# Interface mutations in a nanobody designed against ATP phosphoribosyltransferase

Target, ATP phosphoribosyltransferase from Dikarya (possibly a single domain): MSYKLIFYCPIKNTSNVLRGIFDKTTAGGIGNYTECYFKTKGVGSFKPSSEANPHIGEANKAEYVEEDKVELLTGGVDNTKKTVEVLKSVHPYEEVAYEVYRIEDF

Starting nanobody: QVQLVETGGGLVQAGGSLRLSCATSGFDVGYFVTGWYRQAPGKERELVASIYDEDNIEYADSVKGRFTISRDNAKNTISLEMNSLKPDDTAVYYCNIEKNRGGLGDNWGQGTQVTVSS

A model of the two together, with the target as the first chain:
Amino acid sequence: MSYKLIFYCPIKNTSNVLRGIFDKTTAGGIGNYTECYFKTKGVGSFKPSSEANPHIGEANKAEYVEEDKVELLTGGVDNTKKTVEVLKSVHPYEEVAYEVYRIEDF
Amino acid sequence: QVQLVETGGGLVQAGGSLRLSCATSGFDVGYFVTGWYRQAPGKERELVASIYDEDNIEYADSVKGRFTISRDNAKNTISLEMNSLKPDDTAVYYCNIEKNRGGLGDNWGQGTQVTVSS
């Protein structure tokens, strides 16, 4: 059973995050191909709370950052859990935006 | 916890060399954007060199050709080799890792003093 992992990170960090995922997991496998992913450049938005102590922008003001939306396939539950753990360990943010979707096997 | 400790500073004559080291813990240095910054008295902290990834390294114009940034993933260290030092290089040097919301975070060490005499 396969899953799709989607995560977001600043564009300058994407290669490092992917390198960490591929060095430590088997995520991104499609047949005989490894390290497969797709990314789309976009703009992320966040508003720091008054407790965030932001290093960019101001508390309670929306901030905009150029980000990649990165998509790749993962294997079973354990492979997916491991991949998410690795993602968090190499991602520049302490709170990582990501989603996991189950893929039907037609 | 992320921790950063700079060492290797000192007093050196103009034209001399120094090698700075940044010991890091709490993360695998090879997966993060890292760099060296410096701050002279009465001035703002400025970028000296950054490693974005293995193939993407950036230097400030004032140090290009004289300084070399590197990292050793096995030792979890970031280094700055400084050659042909000038009095204008006198500053406290800090390493930093981009691990926090919005890039440069609160991951600064105490720095190491570099003093270049004429």
């Amino acid at each position: 059973m396969s899953y799709k992992l989607i995560f977001y990170c600043p564009i300058k960090n994407t290669s490092n995050v992917l390198r960490g995922i591929f060095d430590k997991t088997t995520a991104g496998g499609i047949g005989n191909y490894t390290e497969c992913y797709f990314k789309t450049k976009g703009v992320g938005s966040f508003k720091p709370s008054s407790e965030a102590n932001p290093h960019i922008g101001e508390a309670n003001k929306a901030e905009y950052v150029e980000e990649d939306k990165v998509e790749l396939l993962t294997g079973g539950v354990d492979n997916t859990k491991k991949t998410v753990e690795v993602l968090k360990s190499v991602h520049p943010y302490e709170e990582v935006a990501y989603e996991v979707y189950r893929i039907e096997d037609f | 916890q992320v921790q950063l400790v700079e060492t290797g500073g000192g007093l050196v004559q103009a034209g001399g060399s120094l090698r700075l080291s940044c010991a890091t813990s709490g993360f695998d240095v090879g997966y993060f954007v890292t760099g060296w910054y410096r701050q002279a008295p009465g001035k703002e902290r400025e970028l000296v060199a950054s490693i974005y990834d293995e193939d993407n390294i950036e230097y400030a114009d004032s140090v290009k050709g004289r300084f070399t940034i590197s990292r050793d993933n096995a030792k979890n260290t970031i280094s700055l080799e400084m050659n042909s030092l000038k009095p204008d290089d006198t500053a406290v040097y800090y390493c930093n890792i981009e691990k926090n919301r919005g890039g440069l975070g609160d991951n600064w060490g105490q720095g190491t003093q570099v003093t270049v005499s004429s």

The target site combines helical residues (K12, N13, S15, N16, R19, G20, D23, K24, S89, V90) with loop residues (N53, H55, H91 to E94). Numbering is sequential along each chain, not by antibody convention. All structures and binding outcomes here are predicted rather than measured. Mutations are always in the binder, and each variant derives from and is compared with the incumbent, the best design so far.

## CDR1 and the target helices

Y31→F removes the hydroxyl from a CDR1 tyrosine that lies against target R19, G20, K24 and V90 and hydrogen-bonds to D23. Weaker binding is computed. No reliable pose emerges, but loss of the D23 bond is a plausible cause.

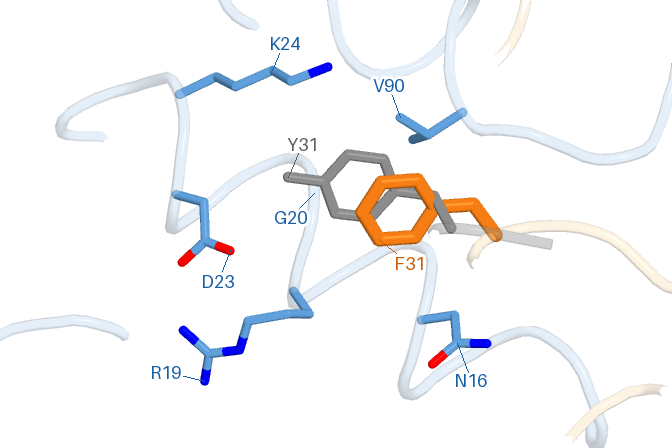
Y31→F near target N16, R19, G20, D23, K24 and V90, with the old side chain gray, the new orange and target residues blue. In every panel, a dashed line is a polar contact in that particular model; the text counts only contacts that most of the models share.

Y31→P/Y52→R replaces that tyrosine and one in CDR2, which contacts target K12 and makes a backbone hydrogen bond with N16. The prediction places it below the incumbent. Its placement is uncertain; proline may distort CDR1, and arginine may repel target K12.

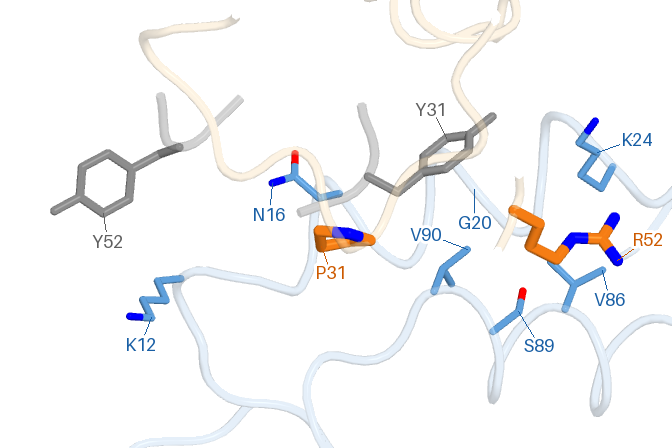
Y31→P/Y52→R near target K12, N16, K24 and V90.

D28→S/Y31→R/F32→E/V33→Y rewrites CDR1. Besides Y31, it alters residues that form a salt bridge with target K24 (D28), rest on V90 (F32) and graze K12, N13 and N16 (V33). As modeled, it appears to impair binding. No clear pose results, though charges probably substitute poorly for aromatic rings against target V90.

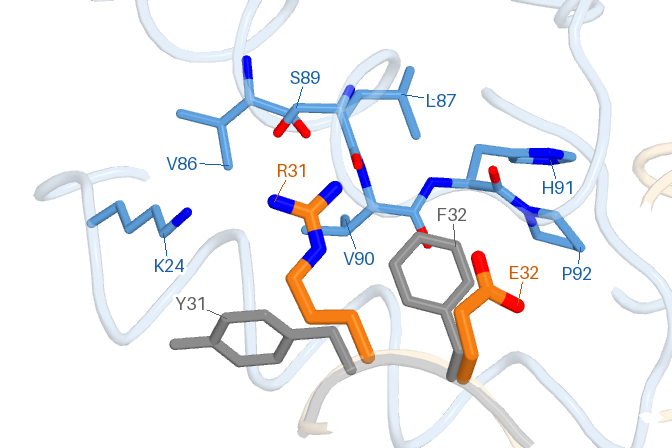
Y31→R and F32→E, overlaid on the earlier pose, near target K24 and V90.

D28→E lengthens the acid paired with target K24. In this variant, the binder's predicted hold is stronger. The salt bridge persists, perhaps with better geometry from the extra methylene, and E28 is carried forward.

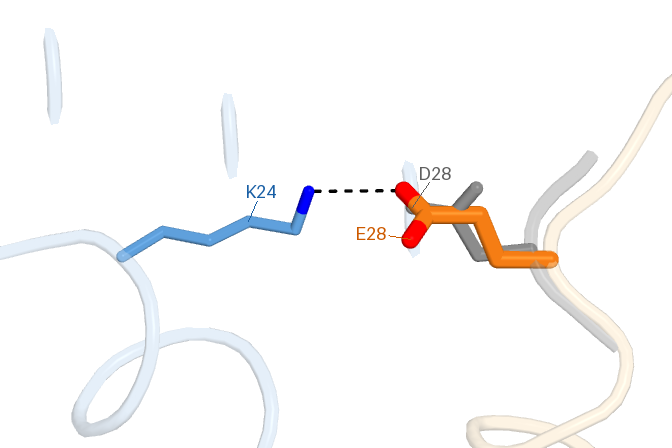
D28→E beside target K24.

## CDR3 and the surroundings of target K12

G103→M adds a side chain at a CDR3 position without steady target contact. It is likely a large setback for predicted binding. The binder cannot be placed reliably, and contacts offer no explanation; the loop may need glycine's flexibility or small size.

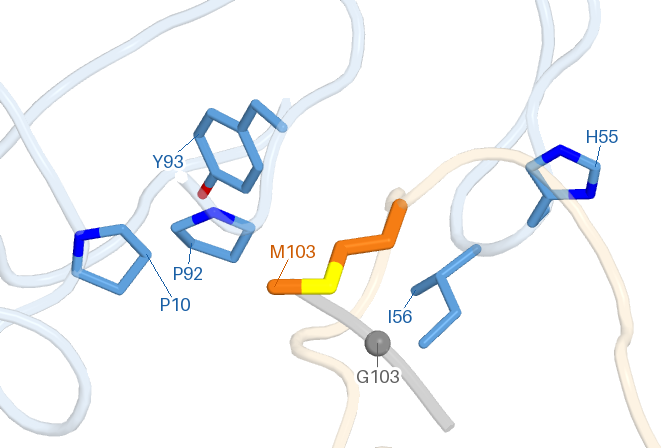
G103→M, overlaid on the earlier pose, near target H55, I56, P92 and Y93.

Y52→E/E98→D alters two partners of target K12, the CDR2 ring against it and the CDR3 acid forming a salt bridge with it. The modeled complex seems much more loosely bound. Its geometry is unresolved, but the shorter aspartate may fail to reach the lysine.

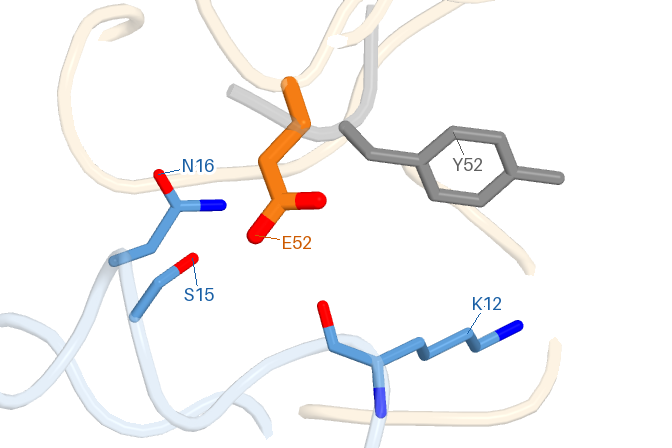
Y52→E, overlaid on the earlier pose, near target K12, S15 and N16.

Y31→M/V33→I/Y52→R/D53→E changes both interface tyrosines, the lightly touching valine and the aspartate hydrogen-bonded to target S15. Far weaker binding is computed. No dependable pose assigns the blame, although methionine cannot reproduce tyrosine's bond to target D23.

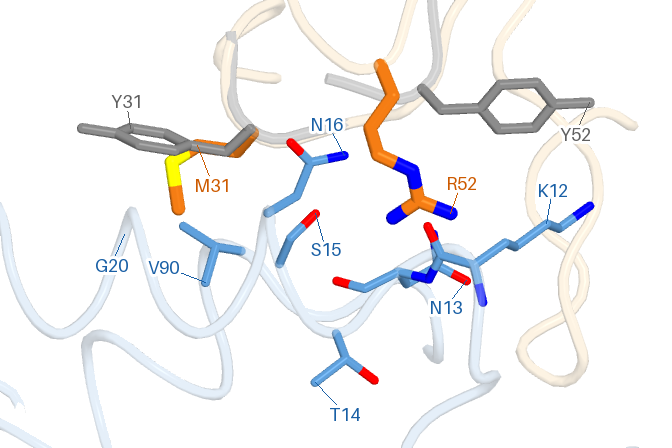
Y31→M and Y52→R, overlaid on the earlier pose, near target K12, N16, G20 and V90.

Y31→N/Y52→D/E98→H/G103→D replaces the same tyrosines, the acid paired with target K12 and the noncontacting glycine. The prediction puts it far below the incumbent. The pose is undetermined; losing aromatic packing and a salt bridge together probably contributes.

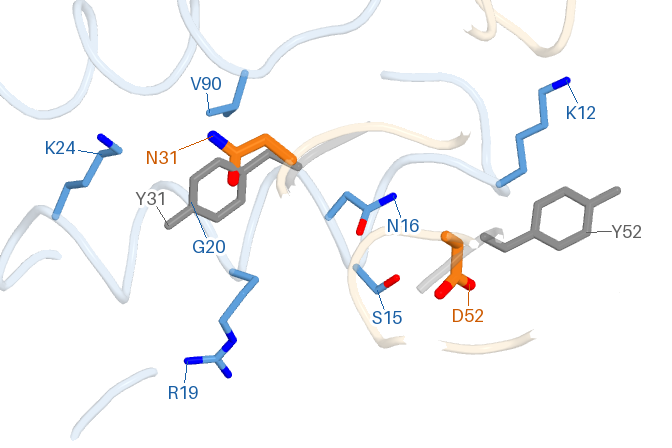
Y31→N and Y52→D, overlaid on the earlier pose, near target K12, N16, R19 and V90.

D106→S shortens a CDR3 residue resting against target H55. In the model, it appears to leave binding essentially unaffected. Serine makes no lasting contact, suggesting that the original one contributes little. The incumbent keeps D106.

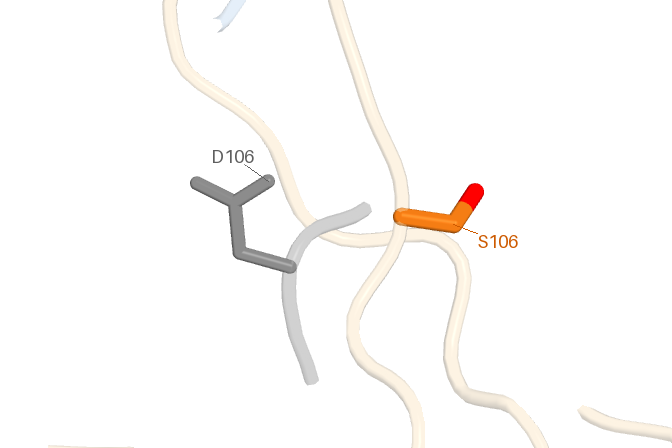
D106→S, with the old binder overlaid on the new pose and no target residue close enough to draw.

V33→L enlarges the CDR1 residue grazing target K12, N13 and N16. In this variant, the predicted hold is far weaker. No trustworthy pose is obtained; leucine, which branches farther from the backbone than valine, may fit poorly against the helix.

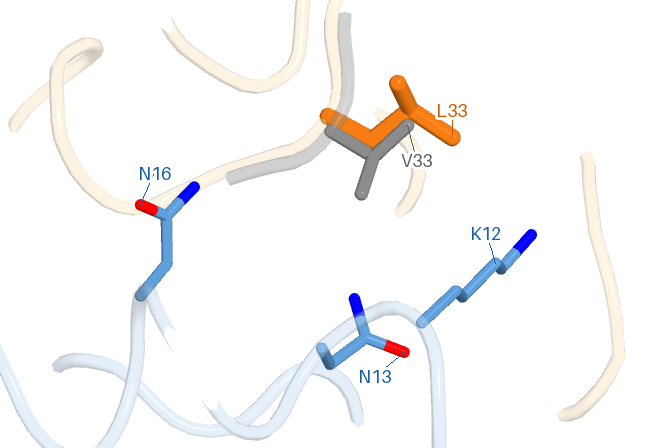
V33→L near target K12, N13 and N16.

## Binder position 33 and the target P92–E94 loop

V33→I/R101→I changes that valine and a CDR3 arginine that only brushes target E94. By prediction it is likely an improvement, and both mutations are carried forward. I33 now packs against target K12, while I101 lies on target P92 and Y93 and forms main-chain hydrogen bonds with P92 and E94. Isoleucine adds nonpolar surface while keeping valine's β-branching, which may explain why it fits position 33 where leucine seems not to. Neither mutation can be credited alone.

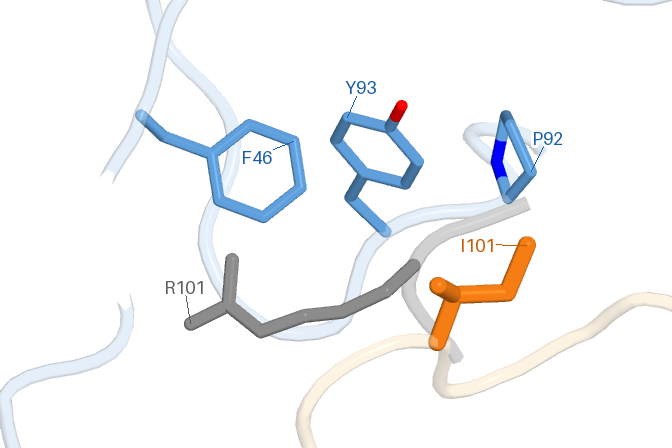
R101→I near target F46, P92 and Y93.

I33→V/I101→L trims the residue against target K12 and reshapes the one on P92 and Y93. The modeled complex seems more loosely bound. L101 retains the loop contacts and adds target I56, and binder G105 gains a backbone hydrogen bond with target H55, but V33 again only skims the helix. The lost packing may outweigh these additions, although leucine could carry its own cost.

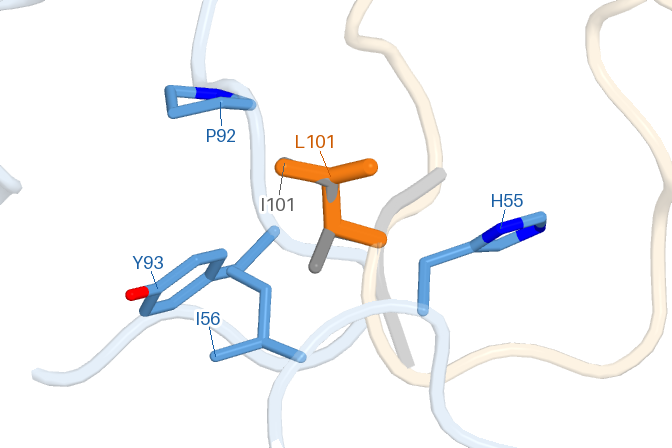
I101→L near target H55, I56, P92 and Y93.

Y31→F/I33→D/N100→F/G103→S alters residues that respectively bond to target D23, pack against K12, pair with the P92 backbone and brush E94. Much weaker binding is computed. No convincing pose is found. Y31→F is already unfavorable alone, and a charge at position 33 may compound the loss.

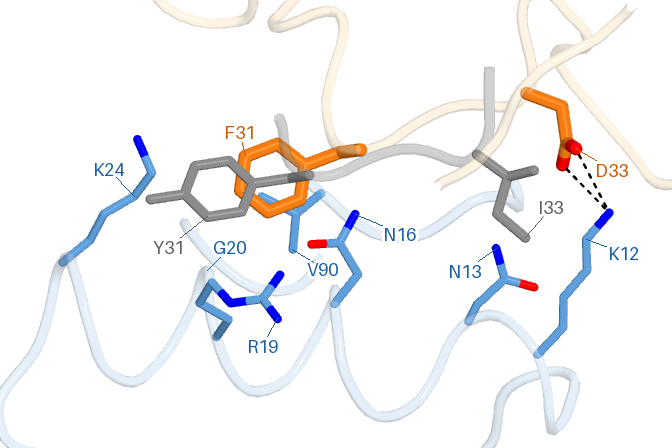
Y31→F and I33→D near target K12, N16, R19, K24 and V90.

Y52→V/N100→D/I101→T/L104→R replaces the ring on target K12, both residues bonded to the P92 backbone and a leucine without stable contact. The prediction places it far above the incumbent, and all four mutations are carried forward. D100 keeps its main-chain bond and now packs against target H55, Y93 and E94. V52 gives up target K12 but retains the backbone bond with N16, while T101 and R104 merely graze target E94. Closer seating of position 100 may more than offset the contacts lost at 52 and 101, though this variant cannot separate the effects.

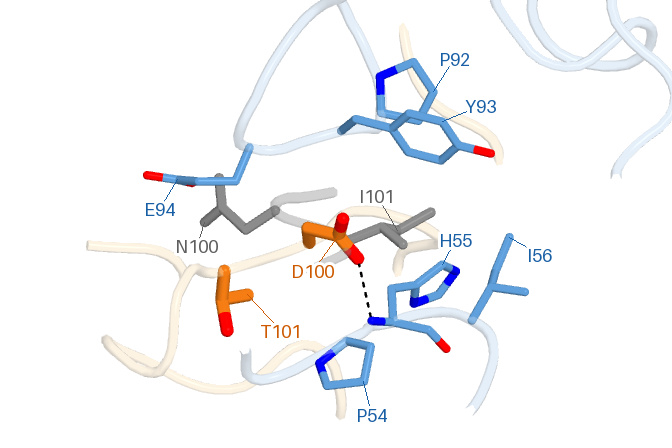
N100→D and I101→T near target H55, P92, Y93 and E94.

D100→N neutralizes the acid lying against target H55, Y93 and E94. As modeled, it appears to impair binding. Asparagine retains contact with target H55 and the P92 bond but loses Y93 and E94. This single reversion supports a contribution from the carboxylate, possibly through attraction to the histidine or an effect on loop shape.

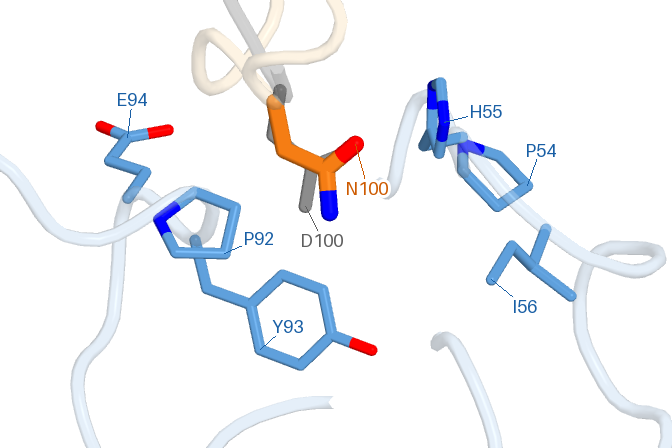
D100→N near target H55, P92, Y93 and E94.

I33→V/D100→N reverts the residues packed against target K12 and against H55, Y93 and E94. In this variant, the predicted hold is weaker. V33 makes only glancing contacts, and N100 keeps just its main-chain bond with target P92. Reduced packing at both sites is a likely cause, though the share of position 33 is not isolated.

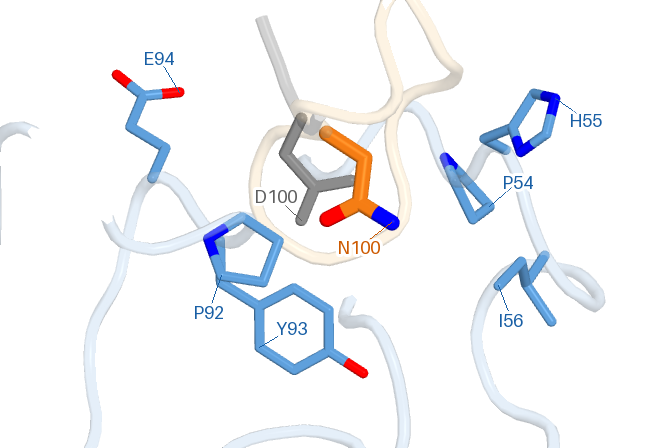
D100→N in the double mutant, near target H55, P92, Y93 and E94.

## The whole interface

The best design is D28→E/V33→I/Y52→V/N100→D/R101→T/L104→R. It is predicted to bind far better than the starting nanobody, with a confidently modeled interface.

Final nanobody: QVQLVETGGGLVQAGGSLRLSCATSGFEVGYFITGWYRQAPGKERELVASIVDEDNIEYADSVKGRFTISRDNAKNTISLEMNSLKPDDTAVYYCNIEKDTGGRGDNWGQGTQVTVSS

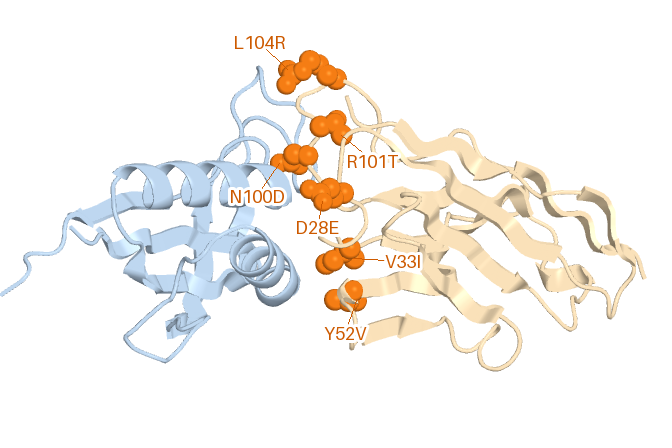
The final complex, with the target pale blue, the binder pale orange and side chains that differ from the start as orange spheres.

Along the helices, the predictions favor tyrosine at binder position 31, supplying a ring for packing and a hydroxyl for target D23, and glutamate at 28 for target K24. Binder I33 and E98 engage target K12 through packing and charge, while binder F32 and D53 meet target V90 and S15; none of these four choices is tested alone. Position 52 keeps its backbone bond without needing a ring.

At the loops, the predictions favor aspartate at binder position 100, seated against target H55, Y93 and E94 and bonded to the P92 backbone. Binder N107 also hydrogen-bonds to target H55. They disfavor removing the hydroxyl at 31, leucine at 33, asparagine in place of D100 and methionine at 103, as well as combinations that replace Y31 or E98.